The target is an ArsR family transcriptional regulator from Aminomonas paucivorans.

Target sequence: MTEPHEPHLDLDTCTDLLKALAHPVRLRMVLALEGGERCACELADLSPCDRTTSSKHLAVLREAGIVEDRREGTRILYSLKLSCVLSMLRCVNRFADPASDPGGCACSLPKEEPQRRKES

Starting binder sequence: SNDDDEDLANLSAKELLKKLAKTVKKLAKAGDDDDAEKLMKKGLKIARQGIKVGVTKEQAFDAYWDAMEEAGKNPADSDFIFELNDVFDKN

Backbone model:
Amino acid sequence: MTEPHEPHLDLDTCTDLLKALAHPVRLRMVLALEGGERCACELADLSPCDRTTSSKHLAVLREAGIVEDRREGTRILYSLKLSCVLSMLRCVNRFADPASDPGGCACSLPKEEPQRRKES
Amino acid sequence: SNDDDEDLANLSAKELLKKLAKTVKKLAKAGDDDDAEKLMKKGLKIARQGIKVGVTKEQAFDAYWDAMEEAGKNPADSDFIFELNDVFDKN
Repeated sequence: MTEPHEPHLDLDTCTDLLKALAHPVRLRMVLALEGGERCACELADLSPCDRTTSSKHLAVLREAGIVEDRREGTRILYSLKLSCVLSMLRCVNRFADPASDPGGCACSLPKEEPQRRKES
Repeated sequence: SNDDDEDLANLSAKELLKKLAKTVKKLAKAGDDDDAEKLMKKGLKIARQGIKVGVTKEQAFDAYWDAMEEAGKNPADSDFIFELNDVFDKN
């Protein structure tokens, strides 16, 4: 009988995964893959830095198991291997800005009406 | 530094693709040290000469890809792939 209260978590693996996501360029790359495969050149354009930095970002995501690559002719295409990352990012984004995604993620906390902000 | 440009100018497209593959295999073994930078520059010189004698982007990409796999490396991980593509895409 499996233990229902705590699935085994490999904390080292989870930490490596979270470290791989802890960069704005890599998050942008992951979000860009929501609609399907993208070529490495398209993903490189998401970096405000040079393209060599982009190959390192993609390697970090691949080594963590978040994306996978395949060759198509003279192109390298990336896709999400761990697509549940999108759900996690959406949940985080909804918590940070609930108005930006009104579609109902049930994991939101009960609404506490925010105090009036400076924007009156 | 050396006579690399003169040596390359005498090579056929097939010879240049073989030389590119050899350079890529050395690059795969070099990792990130100073030899890697020199090998990347050498590979790009070979690719530029290849364009002059009819090497296509697909031929150069095949040579690169196969050489990296033969060296046990993932071809998608190398900075060289972006620079190689730029050499051909700047046409």

All structures here are computed, and whether a change helps or harms binding is a prediction that no measurement has confirmed.

The first step makes Ala76His in a binder loop and gives a poorer predicted binder. A methyl group becomes a larger, polar ring, but neither version has a dependable placement on the target, so no contact explains the result. The starting design remains the parent sequence, the best so far and the basis for the next substitution.

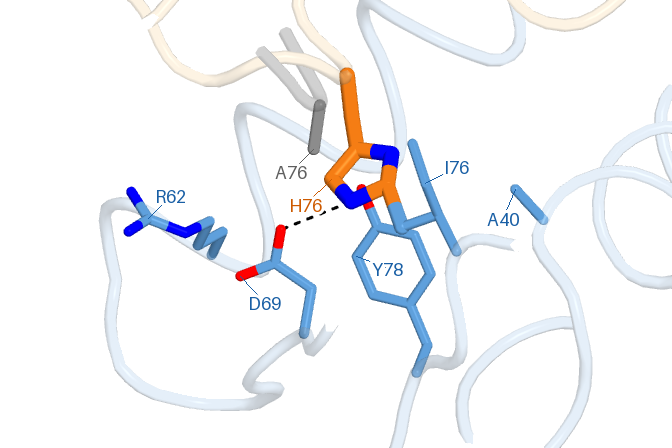
Ala76His is shown with target Ala40, Arg62, Asp69, Ile76 and Tyr78, with the old side chain gray, the new one orange and target residues blue. In every panel, a dashed line is a polar contact in that particular model; the text goes by what most predictions agree on, which may be fewer bonds.

Phe61Leu in the binder's fourth helix, paired with Phe82Gln in its fifth, brings a predicted loss. Two aromatic rings give way to a smaller hydrocarbon and a polar amide. The binding arrangement stays uncertain, and the effects of the two substitutions cannot be separated. Both are discarded.

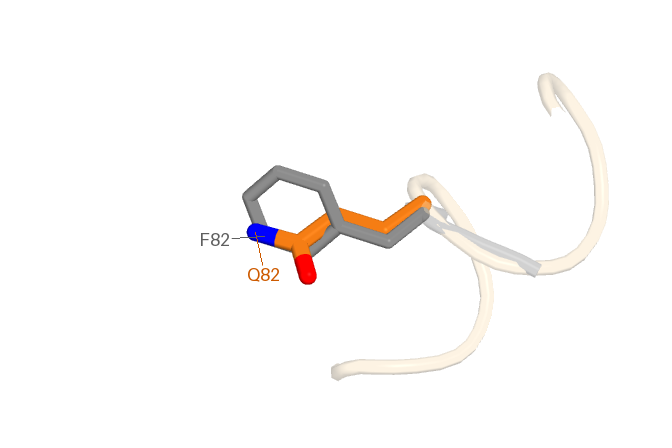
Phe82Gln is shown with the old binder laid onto the new pose and no target residue near enough to draw.

With Ser78Gln in a loop and Asn85Ile in the fifth helix, predicted binding is essentially unchanged. The parent offers no trustworthy contacts for comparison. In the variant, Gln78 finds no consistent partner and Ile85 only grazes target Thr74, so the new hydrophobic side chain probably buries little surface. Neither substitution is kept.

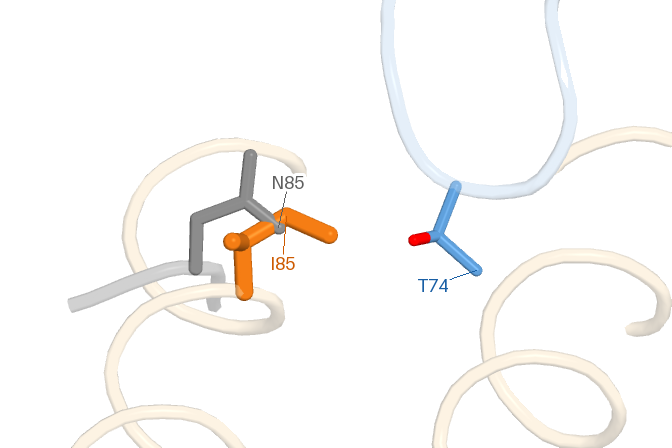
Asn85Ile is shown beside target Thr74.

Ala76Asp produces a predicted loss. This binder loop position now carries a negative charge, which is costly to bury without a partner. However, the complex is too uncertain before and after to show whether that happens here, and the alanine stays.

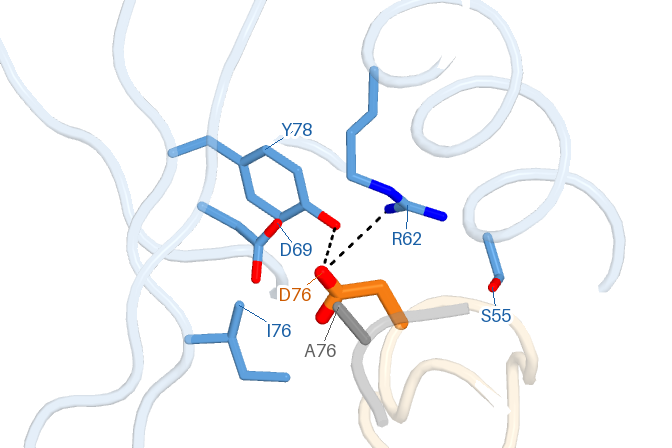
Ala76Asp is shown with target Ser55, Arg62, Asp69, Ile76 and Tyr78.

Phe82Met, in the fifth helix, is neutral for predicted binding. Whereas the parent's phenylalanine could not be reliably placed, the methionine lies against target Ala40, Ala44 and Arg51. Two alanines and the hydrocarbon stem of an arginine are reasonable neighbors for a flexible, nonpolar side chain. These contacts bring no overall advantage, however, and the parent sequence keeps Phe82.

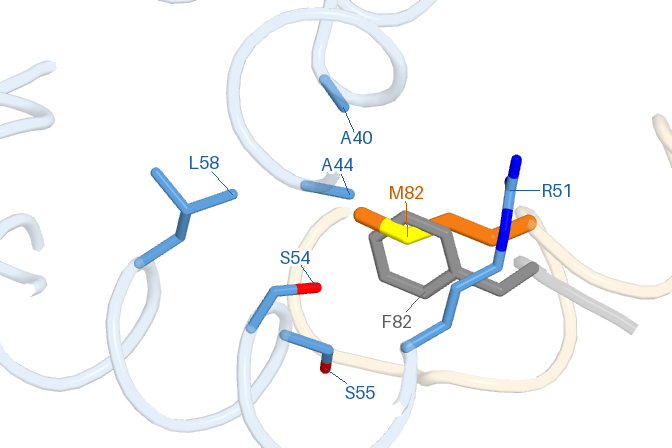
Phe82Met is shown with target Ala40, Ala44, Arg51, Ser54, Ser55 and Leu58.

The next step, Phe61Glu, yields a poorer predicted binder. A broad nonpolar face on the fourth helix is exchanged for a carboxylate. Neither model settles on the target, leaving it unclear whether the cost falls on the interface or on the binder's own fold. The substitution is dropped.

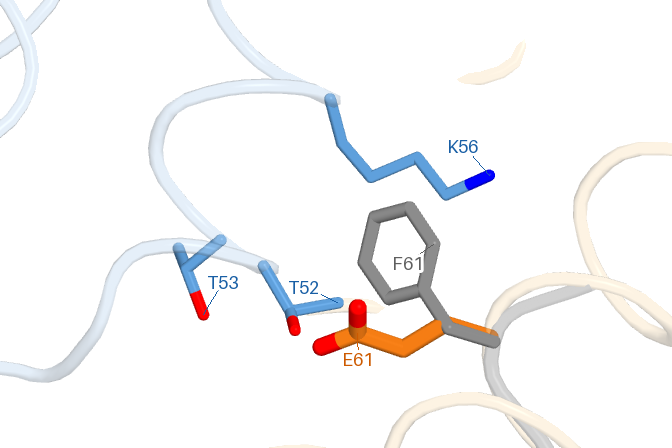
Phe61Glu is shown near target Thr52, Thr53 and Lys56, with the old binder laid onto the new pose.

Ala76Ile also comes out as a predicted loss, again without a well-defined complex. Polar, charged and hydrophobic replacements have now fared worse than alanine in this binder loop. All are larger, which may point to limited room, although no contacts establish this. Ala76 remains.

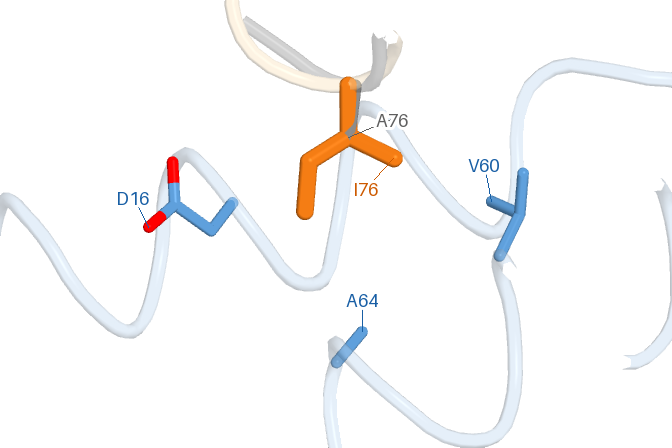
Ala76Ile is shown near target Asp16, Val60 and Ala64, with the old binder laid onto the new pose.

Combining Glu58Ser and Trp65Ser in the fourth helix makes a poorer predicted binder. The pair removes a charge and a large aromatic ring, and serine generally supports a helix less well than either original residue. With the docking unresolved on both sides of the comparison, no particular interaction can be blamed. The parent sequence stands.

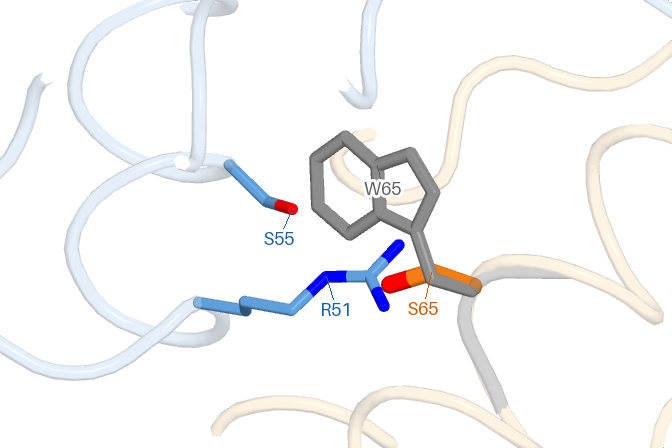
Trp65Ser is shown near target Arg51 and Ser55, with the old binder laid onto the new pose.

Asn74Ala leaves predicted binding about where it was. It strips a hydrogen-bonding amide from a binder loop, but since neither version has a settled position on the target, it says little about what that amide could do in a complex. It is not carried forward.

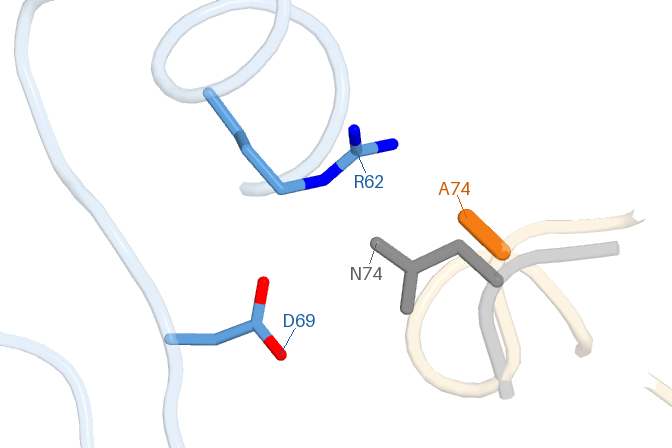
Asn74Ala is shown with target Arg62 and Asp69.

Asp62Glu together with Ala76His results in a predicted loss. The first lengthens an acidic side chain on the fourth helix, and the second repeats a loop substitution that was unfavorable alone. There are no reliable contacts to interpret, and the step shows only that Glu62 does not rescue His76. Both are set aside.

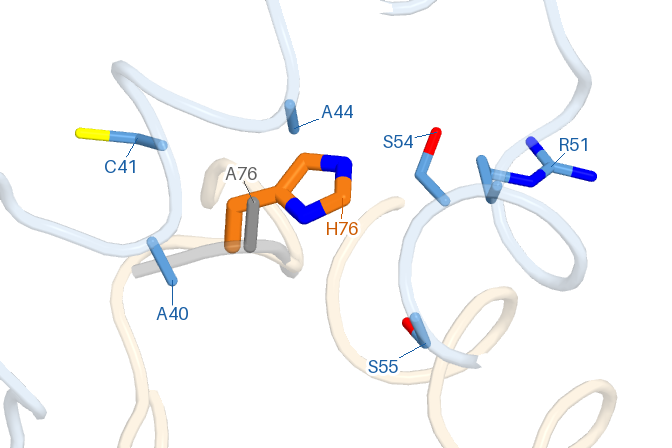
Ala76His is shown near target Ala40, Cys41, Ala44, Arg51, Ser54 and Ser55, with the old binder laid onto the new pose.

The variant carrying Ala76Leu and Ile81Glu is a poorer predicted binder. It enlarges the loop residue and puts a charge at a hydrophobic position in the fifth helix. Either could be responsible, and the still uncertain placement cannot distinguish them. The parent sequence is unchanged.

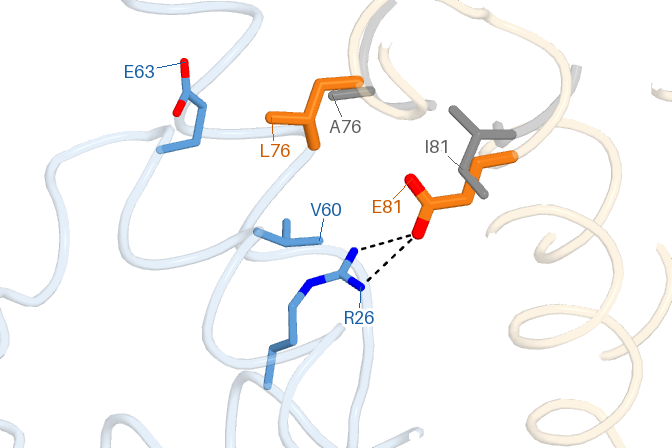
Ala76Leu and Ile81Glu are shown near target Arg26, Val60 and Glu63, with the old binder laid onto the new pose.

Ile81Phe delivers a predicted gain. The isoleucine version had no dependable placement, but the phenylalanine rests against target Ala40 and Ile76, the latter on a strand. Its ring is broader and reaches farther than isoleucine, plausibly letting it cover these nonpolar side chains and anchor the fifth helix. Because it is the only substitution, the gain can be assigned to it, and this variant becomes the parent sequence.

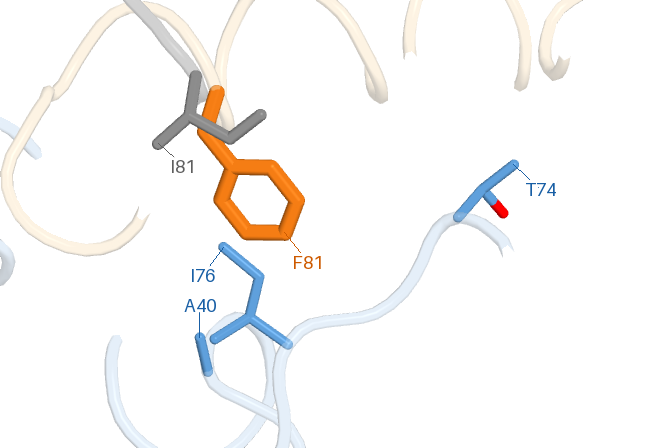
Ile81Phe is shown with target Ala40, Thr74 and Ile76.

Gly43Ala in the third helix, made along with Phe81Leu, gives a predicted loss. In the parent, Gly43 has no regular contact with the target, while Phe81 covers target Ala40 and Ile76. The variant no longer docks in a well-defined way. Leucine, like isoleucine, may be unable to stand in for the ring, though an added methyl at position 43 could also disturb the binder. Neither is retained.

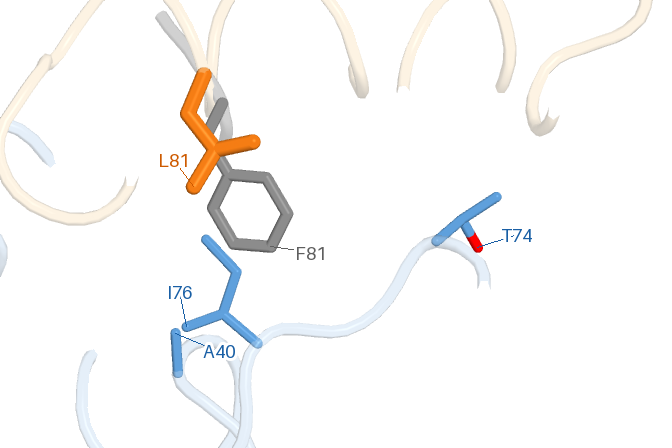
Phe81Leu is shown with target Ala40, Thr74 and Ile76.

Lys57Gln and Asn74His together make a better predicted binder. On the fourth helix, Gln57 leans on target Thr74 as the lysine did, but without a positive charge. In the binder loop, Asn74 already touched target Arg62 and hydrogen-bonded to Asp69. His74 preserves those interactions and also presses against Asp69. A ring that adds surface while keeping a hydrogen bond could explain the gain, but the credit belongs to the pair, and both enter the parent sequence.

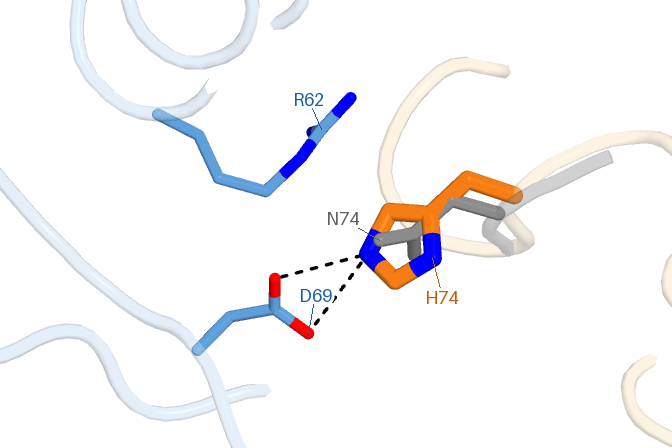
Asn74His is shown with target Arg62 and Asp69.

Phe61Thr causes a large predicted loss. The parent's ring spans target Arg71, Thr74 and Ile76, where two strands and their connecting loop present a shared surface. The short threonine reaches only Thr74. The damage also spreads along the binder: His74 no longer packs against target Asp69, Phe81 loses Ala40, and Phe82 loses Cys41. This suggests that Phe61 helps seat the whole interface, and it stays in place.

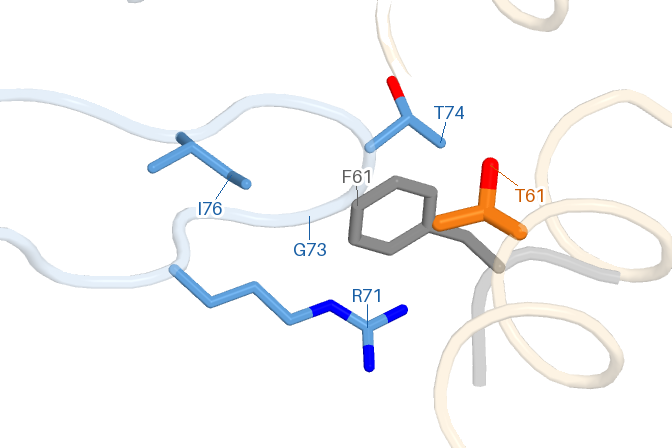
Phe61Thr is shown with target Arg71, Gly73, Thr74 and Ile76.

Phe61Tyr with Pro75Arg makes a far poorer predicted binder. Beforehand, Phe61 lies across target Arg71, Thr74 and Ile76, and the loop residue Pro75 just brushes Ile76. Afterward, the binder cannot be placed with any certainty. The tyrosine hydroxyl may not fit, or replacing a rigid proline may loosen the loop and bring an unwelcome charge near the target's arginines. The step cannot separate these possibilities, and both substitutions are rejected.

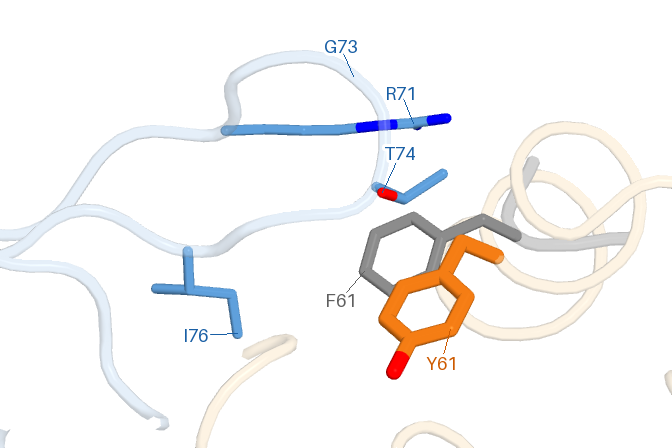
Phe61Tyr is shown with target Arg71, Gly73, Thr74 and Ile76.

A step combining Glu37Asp and Asp79Pro brings a predicted gain. Position 37, in the third helix, has no lasting target contact with either residue. At the start of the fifth helix, Asp79 touched only target Thr52, whereas Pro79 nestles against Arg51, Thr52 and Ser55. Proline is often well tolerated in a helix's first turn, where it can stiffen the backbone while offering a compact nonpolar surface. That makes it the likelier contributor, although it is not tested alone. Both substitutions join the parent sequence.

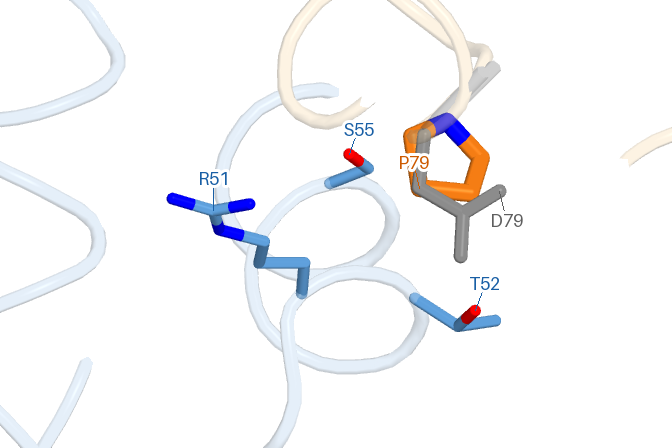
Asp79Pro is shown with target Arg51, Thr52 and Ser55.

Gln57Lys with Ala76Gly leads to a large predicted loss. The restored lysine still meets target Thr74. Binder Ala76 had packed against target Ile76, but glycine only skims Ser55, Ile76 and Tyr78, and binder His74 loses its packing against Asp69. Removing the methyl may leave a gap and make the loop more mobile, though the returning charge at position 57 could contribute too. Neither substitution is adopted.

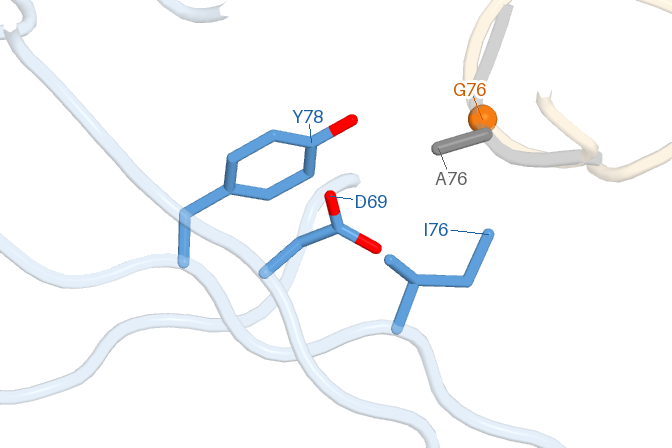
Ala76Gly is shown with target Asp69, Ile76 and Tyr78.

The best design overall carries Glu37Asp, Lys57Gln, Asn74His, Asp79Pro and Ile81Phe. It is a far better predicted binder than the starting design, and its modelled interface is well defined.

Final binder sequence: SNDDDEDLANLSAKELLKKLAKTVKKLAKAGDDDDADKLMKKGLKIARQGIKVGVTQEQAFDAYWDAMEEAGKHPADSPFFFELNDVFDKN

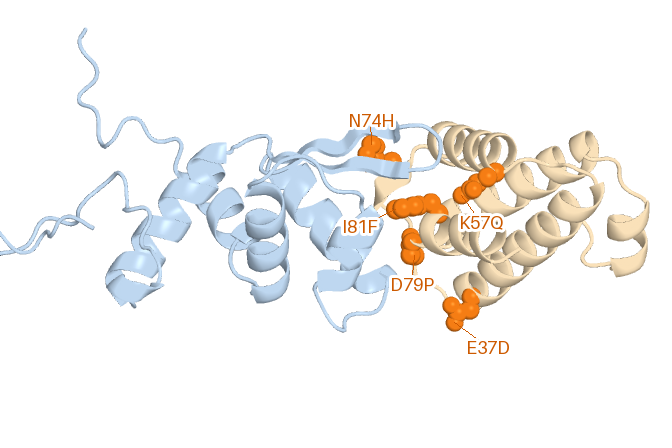
The final complex is shown with the target pale blue, the binder pale orange and the side chains that differ from the start as orange spheres.

For this target, the predictions favor a hydrophobic center built around target Ile76. Binder Phe61 and Trp65 cover it along with Arg71, Phe81 bridges it to Ala40, and Ala76 supplies a small, close-fitting methyl. The clearest evidence supports phenylalanine at positions 61 and 81, each examined through a single substitution. Beside them, Phe82 covers target Ala40, Cys41, Ala44 and Arg51. Methionine was neutral there in the starting design, so a sizeable nonpolar side chain may be enough.

At the edges, the predictions favor binder His74 against target Arg62 and Asp69, Gln57 against Thr74, and Pro79 against Arg51, Thr52 and Ser55, although each arrived with a second substitution. Binder Asn85 adds a hydrogen bond to the backbone of target Thr74. Acidic binder residues complement the target's positive charges, with modelled salt bridges from Asp32 to Lys56, Asp62 to Arg71, Asp77 to Arg62, and Glu83 and Asp86 to Arg51. None of these bridges was tested in isolation, and Asp77 also sits near the like-charged target Glu63.

The predictions argue against a small or charged residue at binder position 61 and against giving up the ring at 81. They also discourage larger residues at 76, though these were tried only while the docking was uncertain. Glycine at 76, tyrosine at 61 and arginine at 75 deserve caution, since each belonged to a pair with a large predicted loss.